# A nanobody against a Clostridia Se/S carrier-like protein

How can one binder satisfy small polar side chains and exposed backbone while also covering the nonpolar surface beside them? Polar groups need well-placed partners to repay the loss of water, whereas nonpolar groups need a matching shape. This site on a putative Se/S carrier protein-like domain-containing protein from Clostridia presents both, across a helix, strands and loops.

Target sequence: MEKYYLITFENSSGAMKTERYLKAQNFRLAVMPTPTYITKSCGISIRVEEEQGEKVKQLLERGETIYKNLYKKEENEMRKIL

Starting nanobody (VHH): QVQLQESGGGLVQAGGSLRLSCAASGRTPGLYMMAWFRQTPGKEREFVAAIEWNTDETLYADSVKGRLTISRGNAKNTVSLQMNVLKPDDTAVYYCAAQGLNEGLWDAYWGQGTQVTVSS

Every structure and binding outcome here comes from computation, not experiment. Numbering is sequential along each chain. Substitutions are always in the binder, and each variant is built on and compared with the incumbent, the best design so far.

## CDR2 and the target helix

T58A with L59Y, both in CDR2, is predicted to make binding weaker. In the starting design, binder Leu59 rests against target Met16 and Glu19, while binder Thr58 grazes the same helix. The variant cannot be placed reliably, so no new contacts explain the loss.

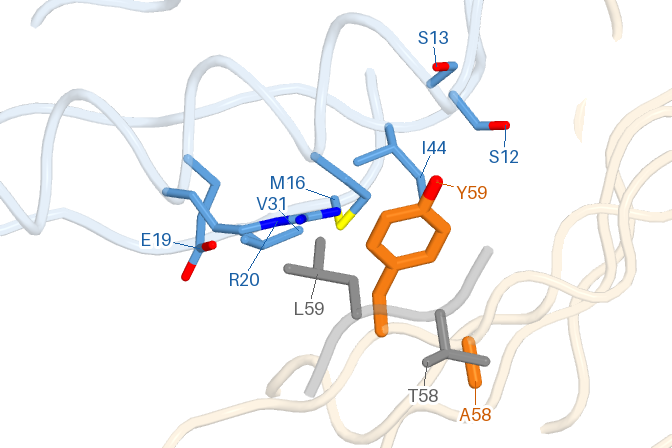
L59Y and T58A beside target Met16, Glu19 and Arg20, with old side chains gray, new ones orange and target residues blue. The close-ups each come from a single predicted structure, whose polar contacts are dashed; the text goes by what most predictions agree on, which may be fewer bonds.

Combining A50R and L59F in CDR2 with L105F in CDR3 disfavors predicted binding. Binder Ala50 and Leu59 originally lie by target Met16, and binder Leu105 meets target Thr36. Larger side chains might crowd the helix, but the variant's placement is too uncertain to tell.

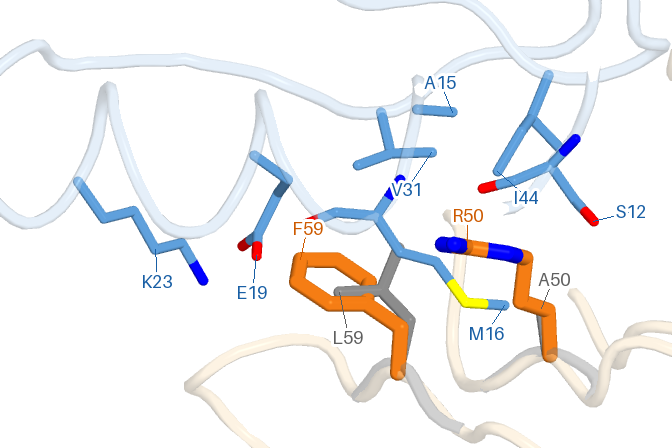
L59F and A50R, laid onto the incumbent's pose, near target Met16, Glu19 and Ile44.

## CDR3, the target loop and the start of the helix

Computationally, the binder carrying E52N, E57D, Q99N and G104S binds unfavorably compared with the incumbent. Beforehand, Glu52 in CDR2 hydrogen-bonds to target Ser12, and Gln99 in CDR3 to the backbone of target Ser41 and Gly43. The other two positions make only marginal contact. Without a dependable pose, the fate of those bonds is unknown.

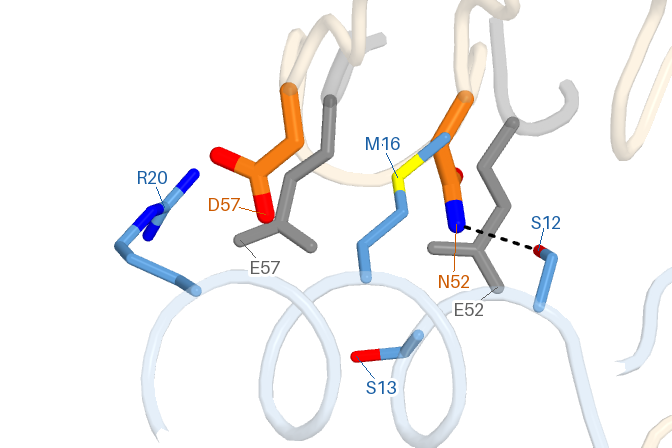
E52N and E57D near target Ser12, Ser13, Met16 and Arg20.

With Q99L and D107Q in CDR3, the modelled grip is looser than before. Leucine cannot reproduce the side-chain hydrogen bonds of binder Gln99, and binder Asp107, which lies against target Thr36, gives way to a longer, neutral residue. No trustworthy pose emerges, and the starting design remains the incumbent.

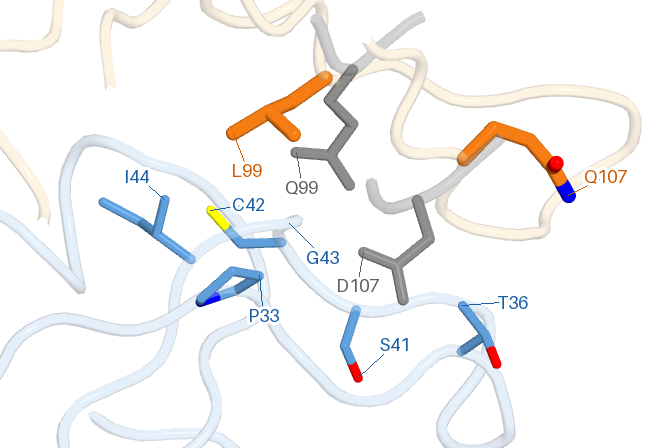
Q99L and D107Q, laid onto the incumbent's pose, near target Thr36, Ser41 and Gly43.

Y32D in CDR1 with W106S in CDR3 makes predicted binding much stronger. Where binder Tyr32 only brushes target Ser12, aspartate hydrogen-bonds to both its side chain and its backbone. A carboxylate generally suits the start of a helix, where backbone NH groups lack partners. Binder Ser106 trades tryptophan's contacts with target Gly43 and Ile44 for a hydrogen bond to the backbone of target Ile38. The pose shifts, and binder Glu52 loses its bond to target Ser12. The two substitutions share the credit and carry forward.

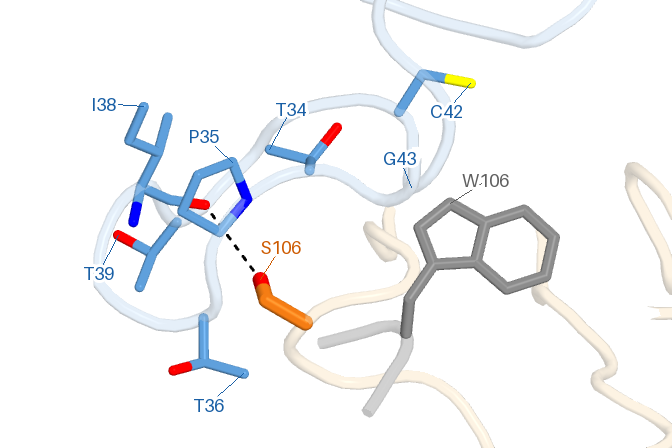
W106S among target Thr34, Ile38, Thr39 and Gly43.

Pairing Q99S with A108L within CDR3 favors computed binding. Binder Ser99 gives up glutamine's contact with target Cys42 and, in this model, its hydrogen bond to target Gly43. Binder Leu108 reaches target Pro33 and Gly43, where alanine has no steady contact. The pose shifts again, and binder Asp32 gains contacts with target Asn11 and Ser12. Added nonpolar coverage may contribute, and both substitutions stay.

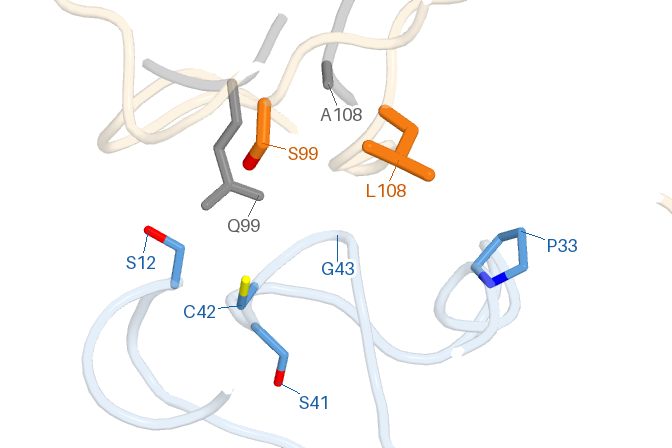
Q99S and A108L near target Pro33, Cys42 and Gly43.

Computationally, the binder carrying D32S, A50V, L59I and L108S binds far less favorably than the incumbent. In CDR1, Ser32 loses aspartate's hydrogen bonds to target Ser12, and in CDR3, Ser108 lets go of target Pro33 and Gly43. Binder Val50 and Ile59 both contact target Met16, apparently without compensating.

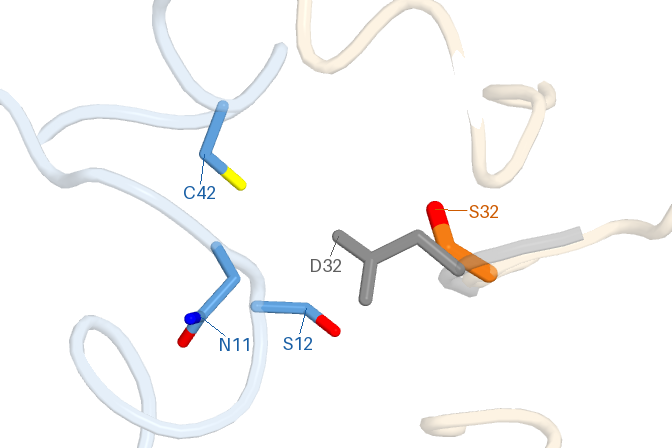
D32S beside target Asn11, Ser12 and Cys42.

The predicted grip of the E52D, T55S and L105G variant is tighter than before. In CDR2, Glu52 merely leans on target Ser13 and Met16, whereas the shorter Asp52 hydrogen-bonds to target Ser12 and the Ser13 backbone. Binder Ser55 has no steady contact, and binder Gly105 only skims the target loop. A better-placed carboxylate is a plausible cause, though it is not isolated. All three carry forward.

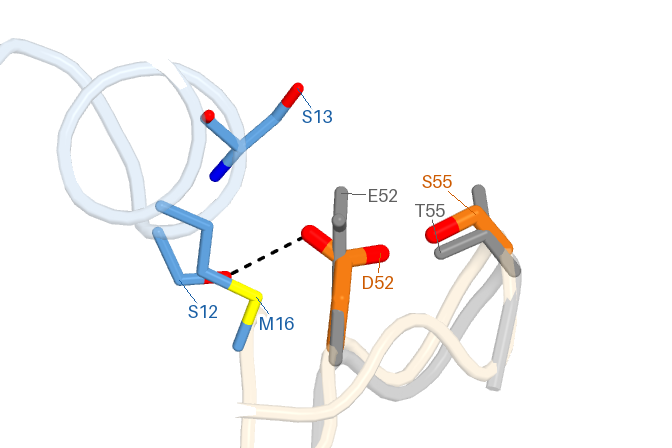
E52D and T55S with target Ser12, Ser13 and Met16.

## Around target Met16 and Ile44

Together, L31I, M33L, E57V and G100V make modelled binding stronger. Leu33 in CDR1 keeps methionine's contacts with target Ser12 and Ile44. Val57 in CDR2 stays against target Met16 but forfeits glutamate's salt bridge to target Arg20, which therefore seems dispensable. Binder positions 31 and 100 have no steady contact before or after, while binder Ser106 gains target Thr39. The contacts do not clearly explain the improvement. All four substitutions enter the incumbent.

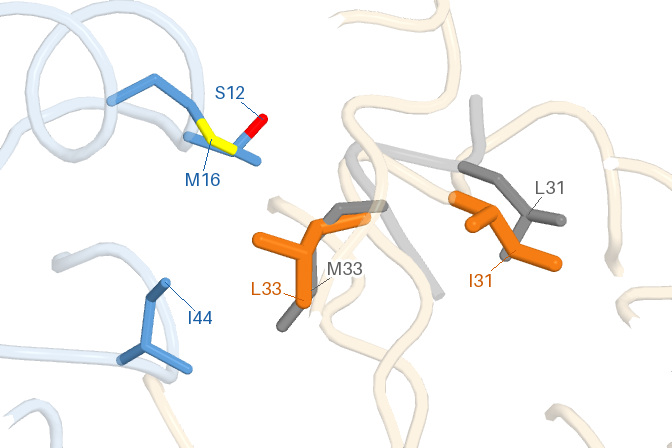
M33L and L31I with target Ser12, Met16 and Ile44.

Introducing L33G, L59I, L101N and D107S across the three CDRs disfavors predicted binding. Binder Gly33 has no side chain to cover target Ile44, and binder Ser107 loses target Thr36. Binder Ile59 keeps leucine's partners, and Asn101 stays peripheral. Binder Asp32 also loses part of its hold on target Ser12, so Leu33 may help support its neighbor.

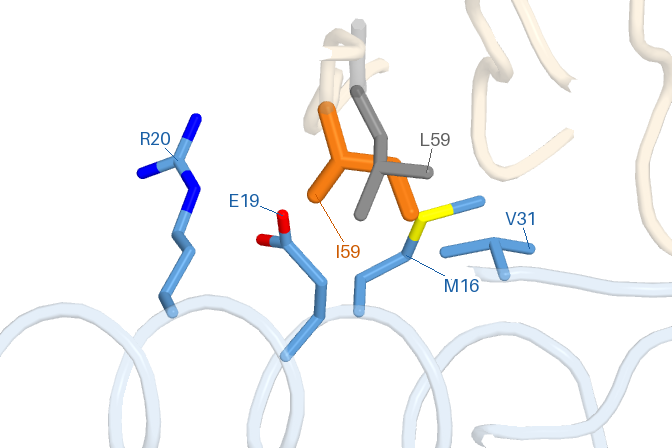
L59I beside target Met16, Glu19, Arg20 and Val31.

In the calculation, the binder carrying L59F and G104P compares very unfavorably with the incumbent. Binder Phe59 keeps the helix contacts and adds target Ile44, yet binder Asp52 loses its bond to the target Ser13 backbone. Pro104, like the glycine it replaces in CDR3, only skirts the target loop. The ring may displace CDR2, or proline may restrict CDR3.

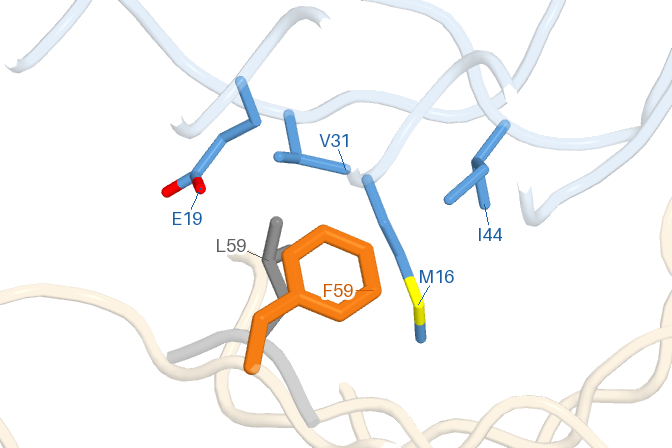
L59F among target Met16, Glu19, Val31 and Ile44.

With L33Y, A50I and G105R, the expected grip is far looser than before. Binder Tyr33 adds contacts with target Cys42 and Gly43 and hydrogen-bonds to the Ile44 backbone. Binder Ile50 meets target Met16 and Ile44, while binder Arg105 finds no steady partner. However, binder Asp32 and Asp52 both lose hydrogen bonding at the start of the helix, suggesting that the added bulk disturbs their alignment.

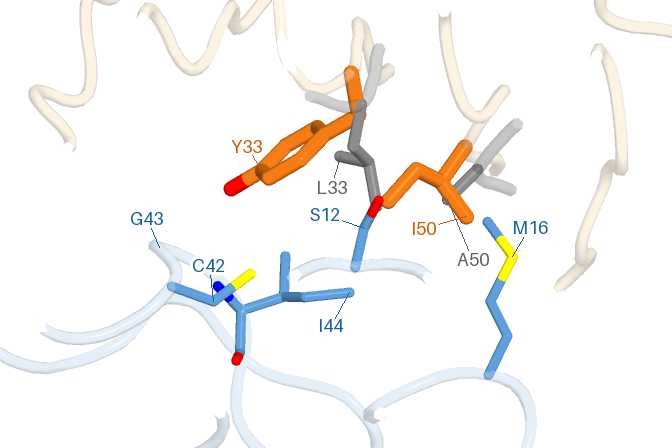
L33Y and A50I near target Ser12, Met16, Gly43 and Ile44.

L33F, S106Y and L108Y are predicted to make binding much weaker. Binder Tyr106 abandons serine's place by target Thr34, Thr39 and Ser41, along with the bond to the Ile38 backbone. Binder Tyr108 hydrogen-bonds to target Gly43 but leaves Pro33, and binder Phe33 spreads onto target Cys42 and Gly43. The rings may be too large to let CDR3 sit properly against the loop.

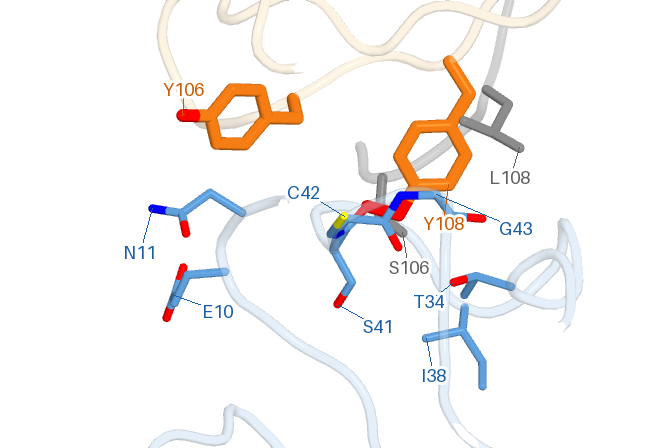
S106Y and L108Y, with the old binder laid onto the new pose, near target Asn11, Ile38 and Gly43.

## The helix face and its polar end

Placing I51R and L59S within CDR2 strongly disfavors computed binding. Binder Arg51 loses isoleucine's faint contact with target Met16. Binder Ser59 still meets that methionine and hydrogen-bonds to target Glu19, but offers less nonpolar surface. Elsewhere, binder Asp32 sits less snugly and binder Ser99 loses a bond that it makes to the target Gly43 backbone in the incumbent, so the disturbance appears to spread.

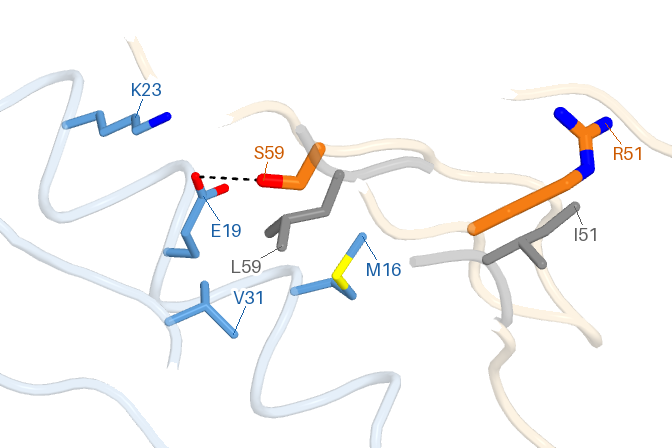
L59S and I51R with target Met16, Glu19 and Lys23.

Computationally, the binder carrying V57W and L59K binds much less favorably than the incumbent. Binder Val57 and Leu59 both cover target Met16, which a bulky ring and a charged chain may do poorly. The variant has no reliable placement against which to check this.

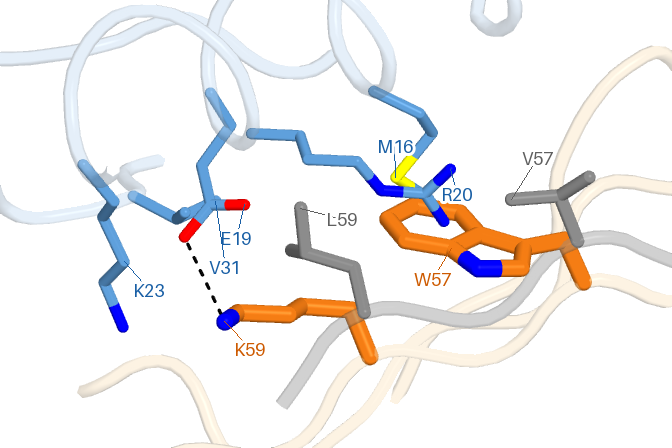
L59K and V57W near target Met16, Glu19, Arg20 and Lys23.

The L59Y and G104Y variant's modelled grip is far looser than before. Binder Tyr59 keeps target Met16 but exchanges Glu19 for Arg20, and binder Tyr104 reaches target Lys40. The pose shifts, and new backbone hydrogen bonds form while binder Asp32 loses contacts with target Asn11 and Ser12. This seems a poor trade.

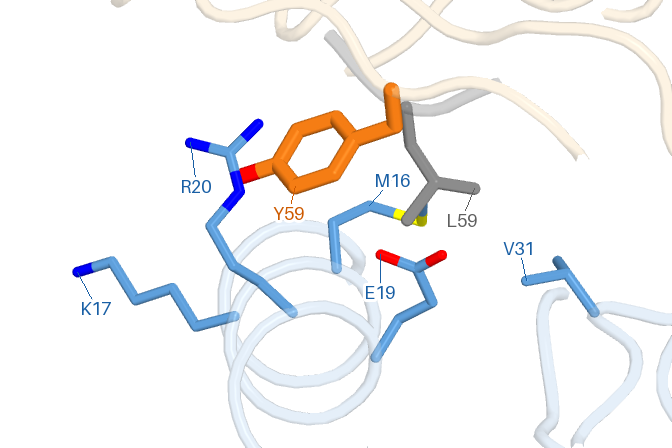
L59Y beside target Met16, Glu19 and Arg20.

L33F, I51V and D52N make predicted binding much weaker. Neutral Asn52 in CDR2 keeps the bond to target Ser12 but loses the one to the Ser13 backbone. Binder Phe33 adds target Cys42, and binder Val51 stays marginal. In CDR3, Ser99 and Ser106 lose their bonds to the target backbone. Lost charge, added bulk or both could be responsible.

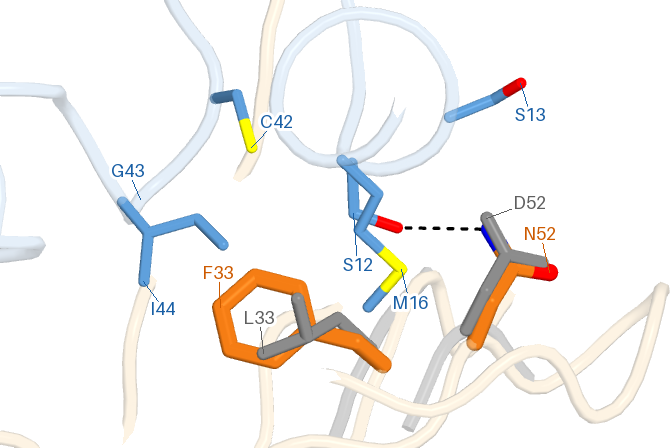
L33F and D52N near target Ser12, Ser13, Cys42 and Ile44.

Combining D52S, V57T and L59F in CDR2 with G104N in CDR3 strongly disfavors modelled binding. Binder Ser52 also bonds to target Ser12 while missing the Ser13 backbone. Binder Thr57 retains target Met16, binder Phe59 adds target Val31 and Ile44, and binder Asn104 has no steady partner. Wider aromatic contact again appears unable to offset what is lost.

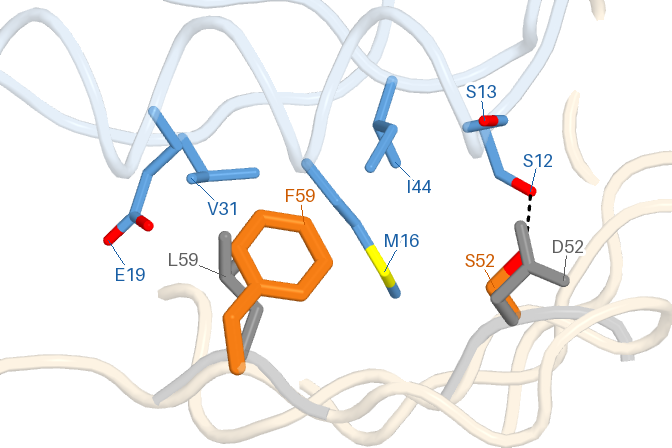
L59F and D52S near target Ser12, Ser13, Met16 and Val31.

## The whole interface

The best design, predicted to bind far better than the start and with a confidently modelled interface, carries L31I, Y32D, M33L, E52D, T55S, E57V, Q99S, G100V, L105G, W106S and A108L.

Final sequence: QVQLQESGGGLVQAGGSLRLSCAASGRTPGIDLMAWFRQTPGKEREFVAAIDWNSDVTLYADSVKGRLTISRGNAKNTVSLQMNVLKPDDTAVYYCAASVLNEGGSDLYWGQGTQVTVSS

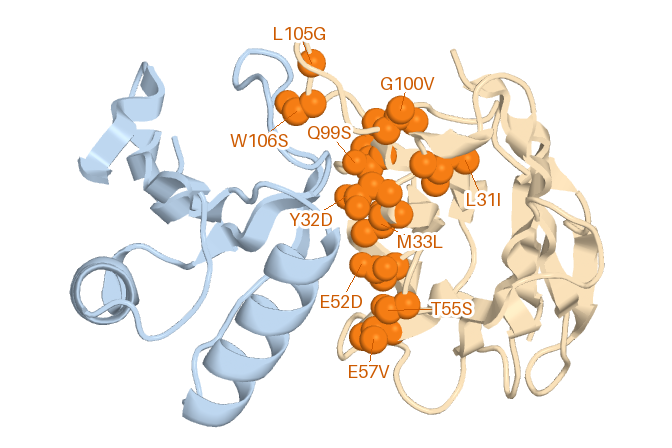
The final complex, with the target pale blue, the binder pale orange and side chains that differ from the start as orange spheres.

Because every variant combines substitutions, preferences at single positions are inferences. At the start of the target helix, the predictions favor short carboxylates, with binder Asp32 bonding to target Ser12 and binder Asp52 to target Ser12 and Ser13. Nearby they favor moderate aliphatic side chains: binder Leu33 against target Ile44, and binder Val57 and Leu59 over target Met16.

Along the target loop, they favor small polar residues, with binder Ser99 and Ser106 bonding to the backbone of target Gly43 and Ile38, respectively. Binder Leu108 covers target Pro33, and binder Asp107 meets target Thr36. The binder's framework completes the interface, with Phe37 and Trp110 on target Pro33, Phe47 on target Val31, and Asp62 in a salt bridge with target Lys23.

The predictions disfavor variants that neutralize binder Asp32 or Asp52, put glycine or an aromatic ring at binder position 33, or replace binder Leu59, Gly104 or Leu108. Above all, they favor preserving the hydrogen bonds at the helix start and along the loop over gaining extra contact through bulk.